Side-chain swaps in a nanobody against a LytTR family regulator

A valine on a β-strand marks the site examined here, on a LytTR family transcriptional regulator from Bacillota. The binder is a 119-residue nanobody. All structures and outcomes below are computed, and none has been measured.

Target: MSDCTIAAQVLEKREEPAEYLVDRMIRICRDQLMLPIRQTMERIDCHEICFMESRGHNVYIYTKNREIRIYQKLTDLVDLLPDYFHQCHKSYIVNLEYVVRLERTLLYMADGRMVPVSRTHQAETKEIYENYVNA

Starting nanobody: EVQLQESGGGLVQAGGSLRLSCAASGRTNSIIIMGWFRQAPGKEREFVAEILWRSGYTYYADSVKGRFTISRDNAKNTVYLQMNSLKPEDTAVYYCAAVVVGPPDWDYWGQGTQVTVSS

Predicted structure:
Amino acid sequence: MSDCTIAAQVLEKREEPAEYLVDRMIRICRDQLMLPIRQTMERIDCHEICFMESRGHNVYIYTKNREIRIYQKLTDLVDLLPDYFHQCHKSYIVNLEYVVRLERTLLYMADGRMVPVSRTHQAETKEIYENYVNA
Amino acid sequence: EVQLQESGGGLVQAGGSLRLSCAASGRTNSIIIMGWFRQAPGKEREFVAEILWRSGYTYYADSVKGRFTISRDNAKNTVYLQMNSLKPEDTAVYYCAAVVVGPPDWDYWGQGTQVTVSS
């Protein structure tokens, strides 16, 4: 049974034809994320993603082996992602599967990086992470 | 903390198969990722395979894709490495390792088990 979600990709285009917009739409199905990368659509398993970072008009997706850049808003992605992702900062979404610890303002990731937790996200992030590790 | 004990190494002919086991004990509820590394004499330790503990998602080094399979038995807190179509180049000491809640990195290691593939 397929459990797929599609989001319209209006960030890159303003008045382009509907056919073009459909071709570049971000899609997710059973943890498989279809992303517009350069001139192609690539599939990536969400379990490969450690975290995402927004810089300017781009989202940077960090996996074990790759740094993938897409022209997208982070807020448009967060609603599509599986429930093991959490937005801990206006500019960051983490995959909880790779979080090794939470200190007050930082999430420590299995790849050795640290991801900031914004003040407005601290209470929610603490609750979500504690529930995740204790589940 | 977490203790890791490998077993299942040995001598095998090229083209053969072997299954390694790694039993975890201690604070096993803190495990996030389990994995296998190997080290041949005179070479650096290299990544072989890993499994995300909660989801069961697996990842492999290119050199072993299609030949090796990592799996987990949740009830036994044990991870396995099924090694098929073995080559002499697979000869190494194989180490089990874990990432746990706390320090960021592979902080817990087994003692290693020797795998020798004869031609």

Numbering runs sequentially along each chain and follows no antibody scheme. That valine is target V100. Nanobody CDR1 and CDR3 lie against it, while CDR2 faces target D45, H47, E48, K64, E97, Y98 and Y132. Every swap is in the binder and is made on the parent, the best design so far.

Round 1. S55→D/Y57→R/V101→T/P104→T. In CDR2, S55 hydrogen-bonds to target E97, and Y57 rests on target D45, H47 and E48, hydrogen-bonding to the last. In CDR3, V101 and P104 graze the surface around target V100. This set in the binder: likely a far poorer binder than the parent. No reliable pose emerges. Aspartate may repel target E97, but the swaps cannot be separated.

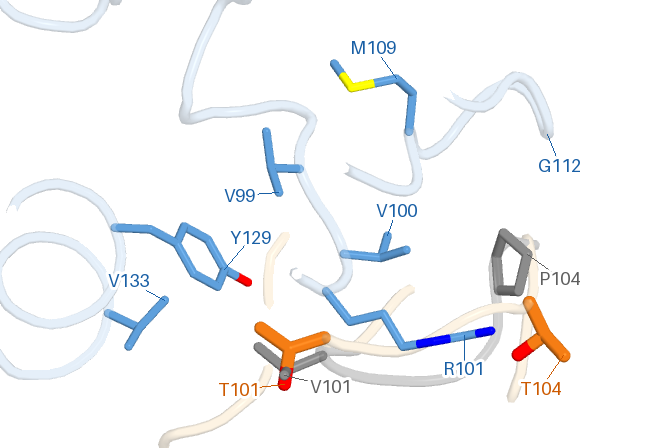
P104→T and V101→T overlaid on the parent's pose near target V100, R101 and Y129, with old side chains gray, new ones orange and target residues blue. These views use one predicted model apiece and draw its polar contacts as dashes; a bond that most other predictions lack is treated as absent in the text.

Round 2. I32→H changes a CDR1 residue that packs against target V100. Bottom line: much poorer predicted binding. The model cannot place the variant with confidence. A polar, rigid imidazole is probably a poor substitute for an aliphatic group against valine.

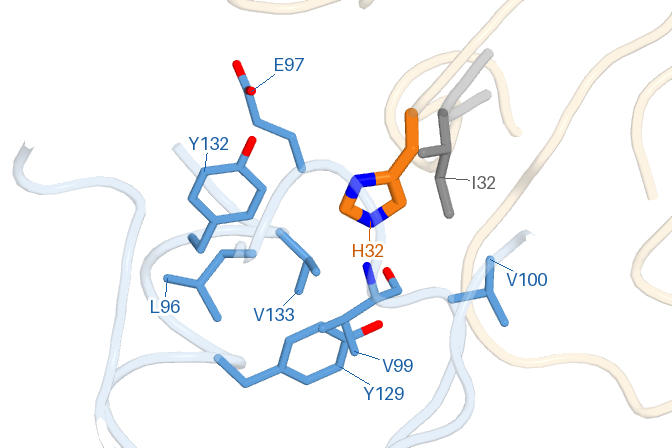
I32→H beside target E97, V99 and V100.

Round 3. Y57→R alone replaces the ring lying across target D45, H47 and E48. The swap is predicted to weaken binding greatly, and no dependable pose remains. Arginine might seem suited to these carboxylates, but charge apparently cannot replace the tyrosine's shape and hydrogen bond. This swap could by itself account for round 1.

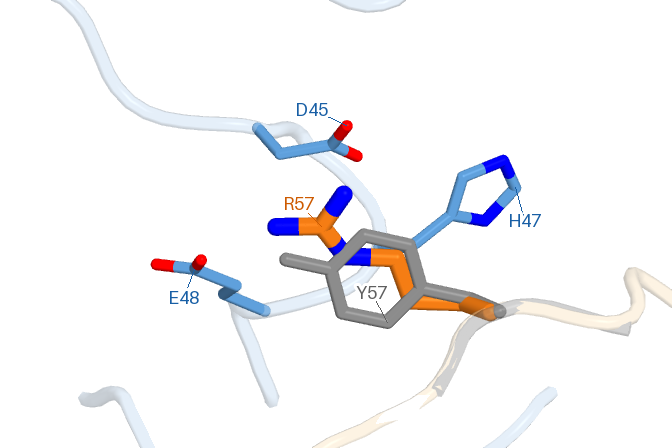
Y57→R overlaid on the parent's pose, with target D45, H47 and E48.

Round 4. S55→N/Y59→F alters the serine bonded to target E97 and a CDR2 tyrosine that packs on target K64 and hydrogen-bonds to N65. If these swaps were made, binding would probably be severely compromised. The pose becomes uncertain. Both changes look conservative, and neither the longer amide nor the missing hydroxyl can be singled out.

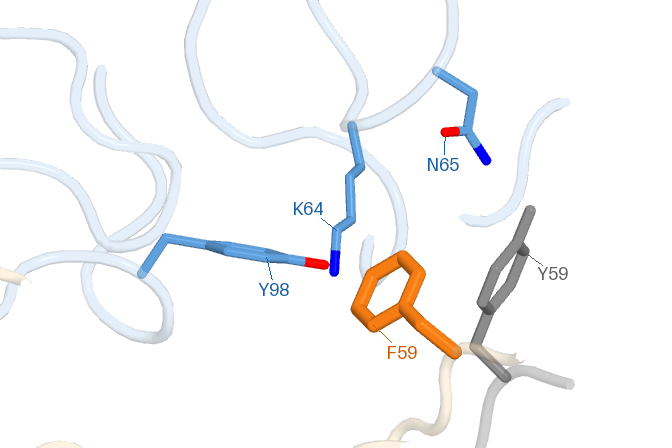
Y59→F with target K64, N65 and Y98.

Round 5. P103→I replaces a CDR3 proline that only brushes target V100 and R101. This swap in the binder: likely a better binder than the parent, and it is carried forward. I103 itself hardly meets target V100, but binder P104 now packs there. Binder S55 gains target H47, and Y59 moves its hydrogen bond from target N65 to Y98. The benefit may be indirect, through a loop freer to settle.

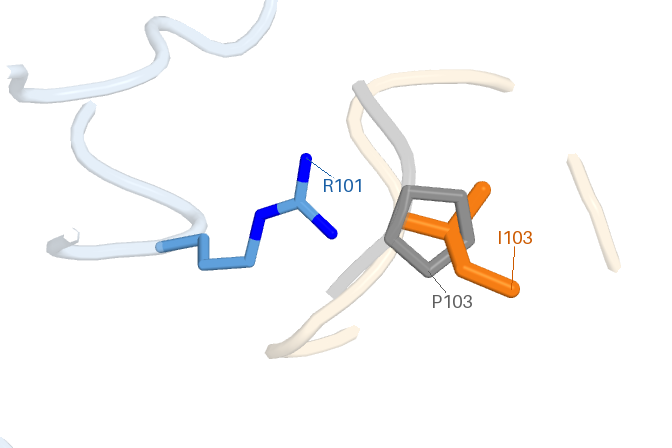
P103→I near target R101.

Round 6. S55→W/Y57→S/Y59→Q/G102→I. The CDR2 residues touch target H47 and E97 (from S55), the patch around E48 (from Y57), and K64 and Y98 (from Y59). G102 forms a backbone hydrogen bond with target V100. Bottom line: far poorer predicted binding, with no trustworthy pose. Losing the ring at 57 or crowding the backbone pairing at 102 could each contribute.

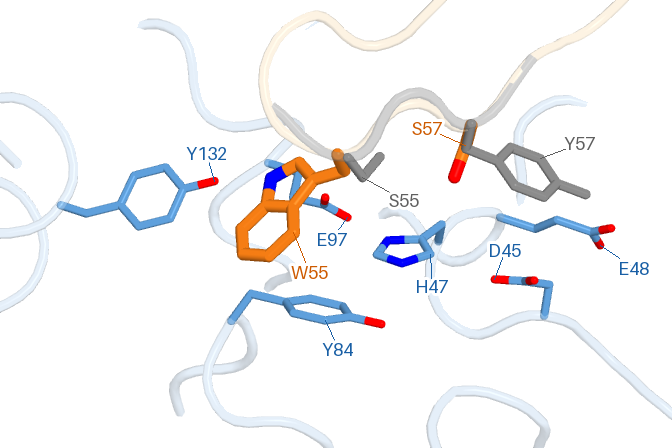
S55→W and Y57→S overlaid on the parent's pose, with target D45, H47, E48 and E97.

Round 7. V101→L lengthens a CDR3 side chain that scarcely reaches target V100 and Y129. The swap is predicted to strengthen binding and joins the parent. L101 packs on target V100 and V133, suggesting that the added length fills a hydrophobic gap. Elsewhere, binder I33 packs on target Y98 and E50 on K64, while Y59 returns to N65 and S55 leaves H47.

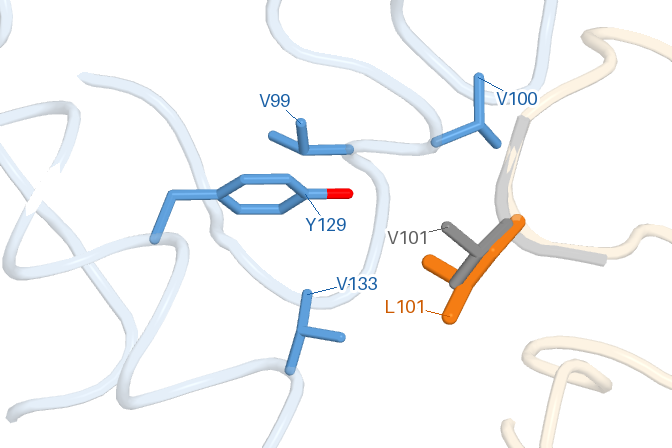
V101→L among target V100, Y129 and V133.

Round 8. Y57→M exchanges the tyrosine on target D45, H47 and E48 for a flexible thioether. If it were made, binding would probably be badly compromised. Methionine covers the same residues but loses the hydrogen bond to E48. Binder L52 and S55 also lose their hold on target E97, and I33 on Y98. Nonpolar cover alone seems insufficient, and the tyrosine may help position its whole loop.

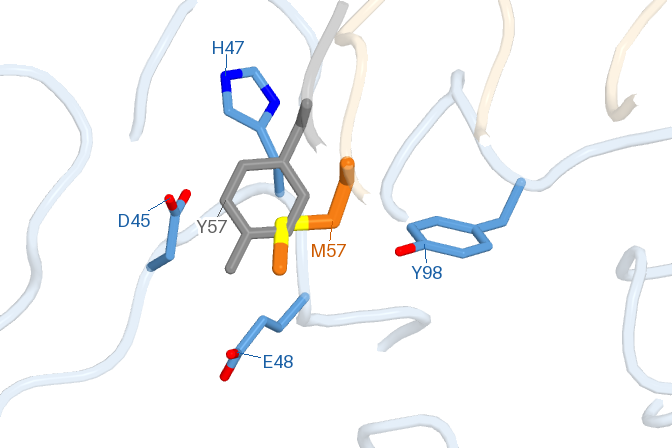
Y57→M against target D45, H47 and E48.

Round 9. I32→V/D107→G trims the CDR1 contact with target V100 and removes a CDR3 carboxylate that has no stable partner on the target. This pair in the binder: likely a better binder than the parent, so both are kept. V32 still packs on target V100, and G107 stays out of contact. The contacts do not explain the gain or assign it to either swap.

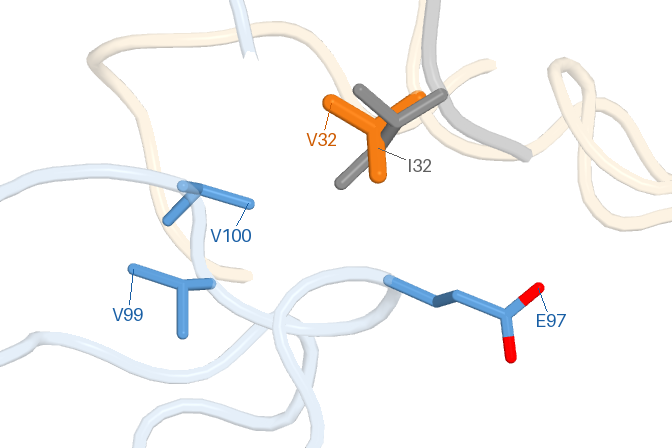
I32→V beside target E97, V99 and V100.

Round 10. L52→F enlarges a CDR2 residue seated on target E97 and Y98. Bottom line: poorer predicted binding. F52 keeps both partners, and binder R54 gains hydrogen bonds to the backbone of target V133 and A135, but binder I33 comes off target Y98. The ring may be too bulky, displacing neighboring packing.

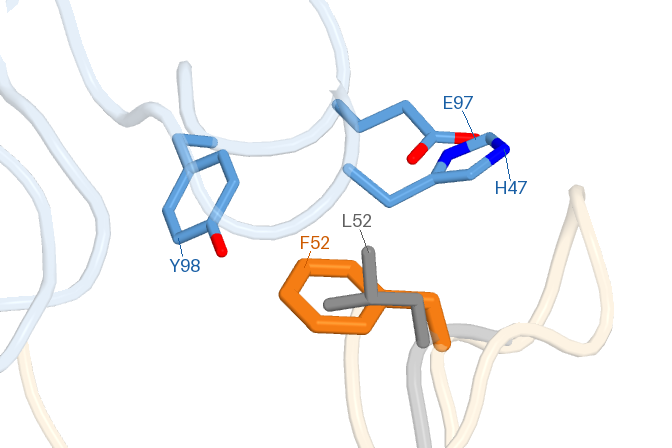
L52→F with target H47, E97 and Y98.

Round 11. L101→A/P104→A shortens CDR3 residues that pack on target V100 and V133, and on V100 and Y108, respectively. The pair is predicted to weaken binding sharply. Both alanines merely skim the surface, and new contacts from binder Y59 to target E48 and Y98 do not compensate. Lost hydrophobic packing is the likely cause, consistent with round 7.

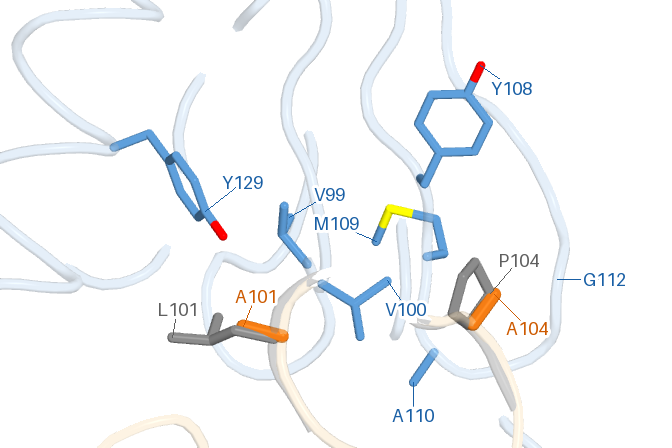
P104→A and L101→A near target V100, Y108 and A110.

Round 12. S55→L/Y57→F/Y59→P/I103→L. S55, Y57 and Y59 hydrogen-bond to target E97, E48 and N65, respectively, and I103 grazes target V100. If these swaps were made, binding would probably be compromised. L55 packs on target H47, Y84 and E97, bonding to E97 through its backbone. F57 keeps its packing without the hydrogen bond, P59 loses steady contact, and L103 remains marginal. Binder G102 also loses its bond to target R101. The added nonpolar contact apparently fails to offset these losses.

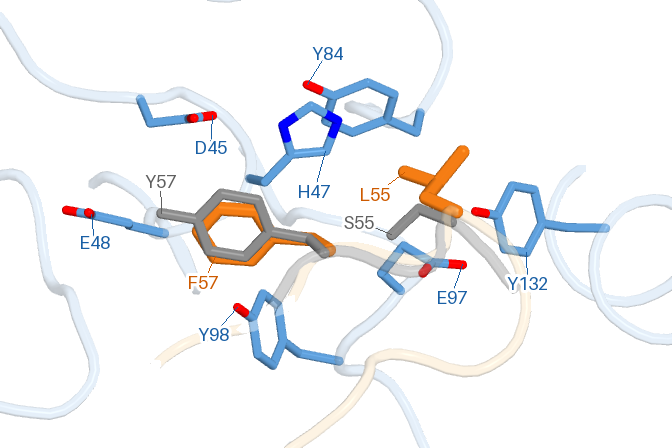
Y57→F and S55→L with target H47, E48, Y84 and E97.

Round 13. L52→V/R54→L/Y59→F/P104→D. L52 sits on target E97 and Y98, R54 packs on target Y132 and bonds to its backbone, Y59 meets target K64 and N65, and P104 lies on target V100 and Y108. This set in the binder: likely a far poorer binder than the parent. D104 forms a salt bridge with target R101 but leaves V100. V52 retains only Y98, while L54 and F59 pack without hydrogen bonds. Binder V32, I33 and S55 lose their contacts too, so the new ion pair seems outweighed by widespread loosening.

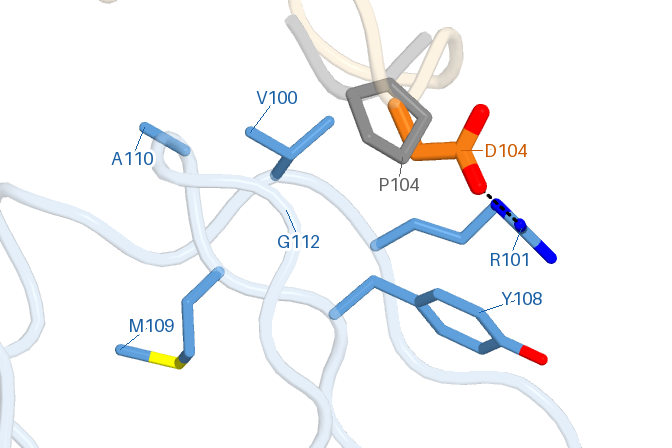
P104→D with target V100, R101 and Y108.

Round 14. D105→E extends a CDR3 residue whose backbone hydrogen-bonds to that of target A110. Bottom line: predicted binding is essentially unaffected, and the parent stays. E105 preserves the bond and adds packing on target D111 and G112. The useful interaction here probably belongs to the main chain.

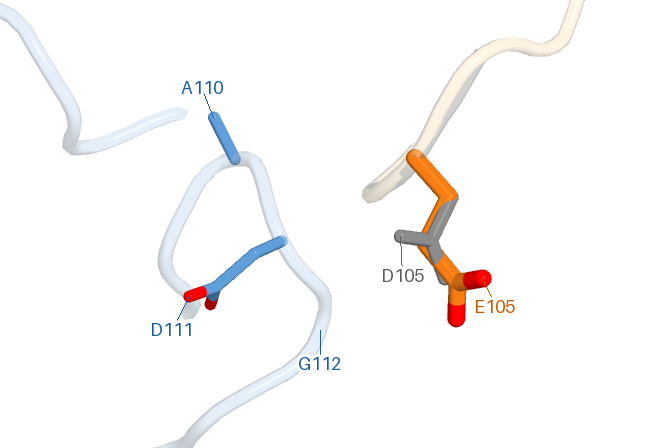
D105→E beside target A110, D111 and G112.

Round 15. Y59→L/V99→I/V100→T/D105→G. Y59 contacts target K64 and N65. In CDR3, binder V99 packs on target A110, binder V100 brushes target V100, and D105 pairs with the A110 backbone. The set is predicted to strengthen binding and becomes the parent. L59 shifts onto target E48, while I99, T100 and G105 keep their predecessors' contacts. Binder P104 gains target G112. Glycine may let the loop lie closer, although no swap is isolated.

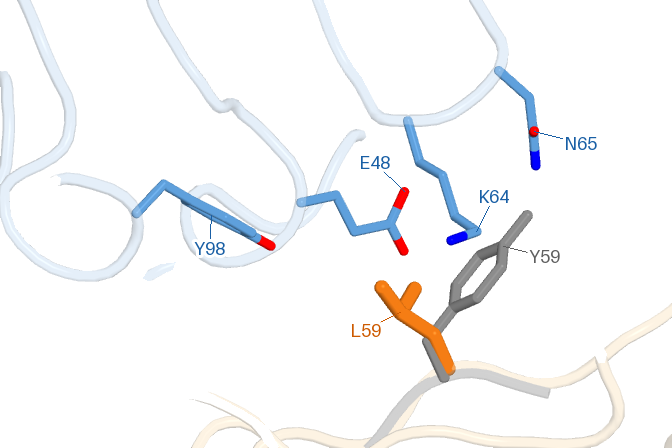
Y59→L with target E48, K64, N65 and Y98.

Round 16. V32→D/R54→K/S55→F/G105→I changes residues touching target V100, Y132, E97 and A110, respectively. If these swaps were made, binding would probably be severely compromised. The model finds no convincing arrangement. A carboxylate against valine is one plausible cause, echoing round 2, but the other swaps may share responsibility.

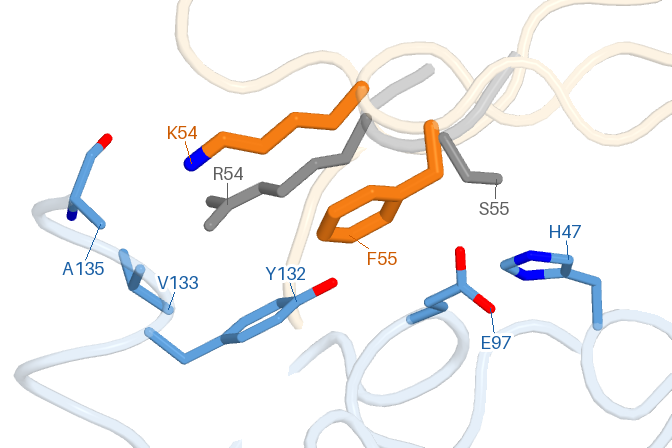
R54→K and S55→F overlaid on the parent's pose, near target H47, E97 and Y132.

Round 17. S55→A removes the hydroxyl that bonds to target E97. This swap in the binder: likely on par with the parent, which is retained. A55 only lightly touches target H47 and E97. The hydrogen bond appears dispensable, perhaps because water serves the glutamate equally well.

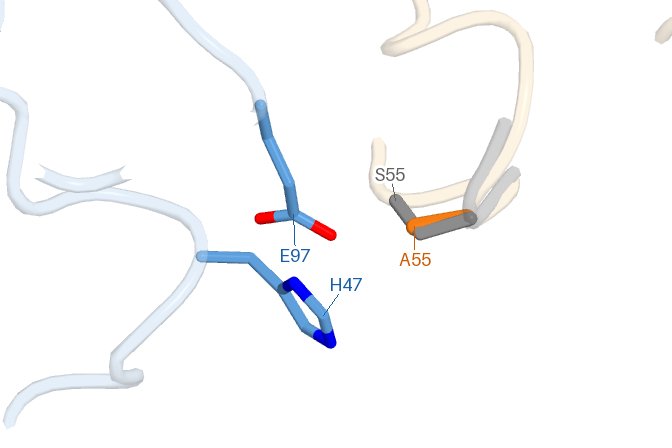
S55→A between target H47 and E97.

Round 18. L59→Y/I99→V/I103→P/G107→S. L59 packs on target E48, I99 on target A110, I103 grazes target V100, and G107 makes no lasting contact. Bottom line: predicted binding is about the same, and the parent is unchanged. Y59 returns to target K64, V99 keeps A110, P103 brushes V100 and R101, and S107 stays clear. These positions seem tolerant in this background, though opposing effects could cancel.

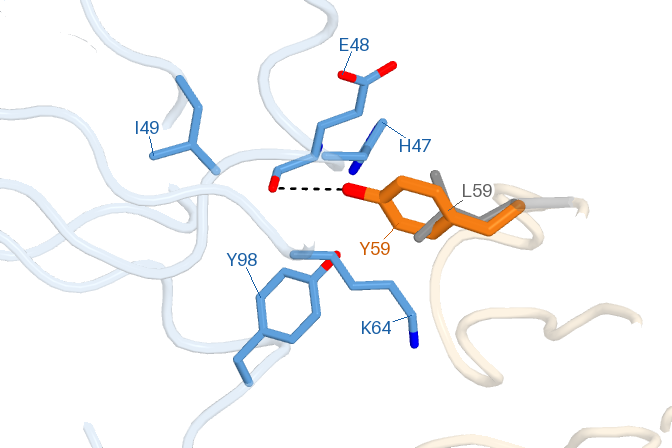
L59→Y with target E48, K64 and Y98.

The best design overall comes from round 15 and carries I32→V/Y59→L/V99→I/V100→T/V101→L/P103→I/D105→G/D107→G. Its interface is modelled with confidence, and its predicted binding is far better than that of the start.

Final nanobody: EVQLQESGGGLVQAGGSLRLSCAASGRTNSIVIMGWFRQAPGKEREFVAEILWRSGYTLYADSVKGRFTISRDNAKNTVYLQMNSLKPEDTAVYYCAAITLGIPGWGYWGQGTQVTVSS

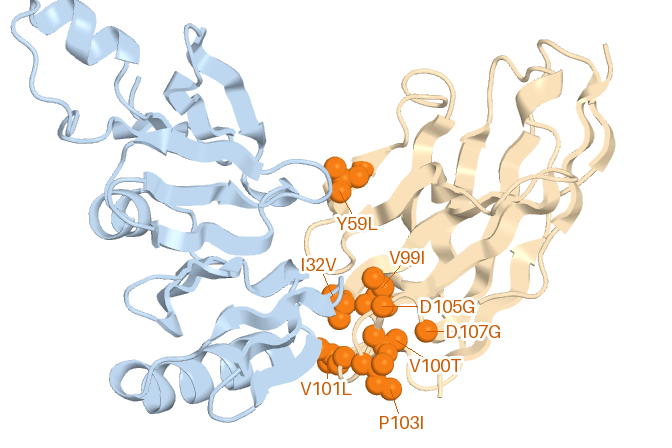
The final complex, with the target pale blue, the binder pale orange and side chains that differ from the start as orange spheres.

The predictions favor aliphatic cover of target V100, supplied by valine or isoleucine at binder 32, leucine at 101 and proline at 104. Binder G102 and G105 pair with the backbone of target V100 and A110, and position 105 accepts glycine or an acidic residue. In CDR2, they favor tyrosine at 57, offering both a ring and a hydroxyl to the patch around target E48, and leucine at 52 against E97 and Y98. The best design also retains binder I33 on target Y98, R54 on Y132 and the E50 salt bridge to K64, none tested alone. Position 55 accepts serine or alanine, and 59 leucine or tyrosine. The predictions disfavor histidine at 32, arginine or methionine at 57, phenylalanine at 52, and shrinking 101 and 104 together. Larger residues at 55 and aspartate at 32 or 104 also fare poorly, though they are seen only in combinations.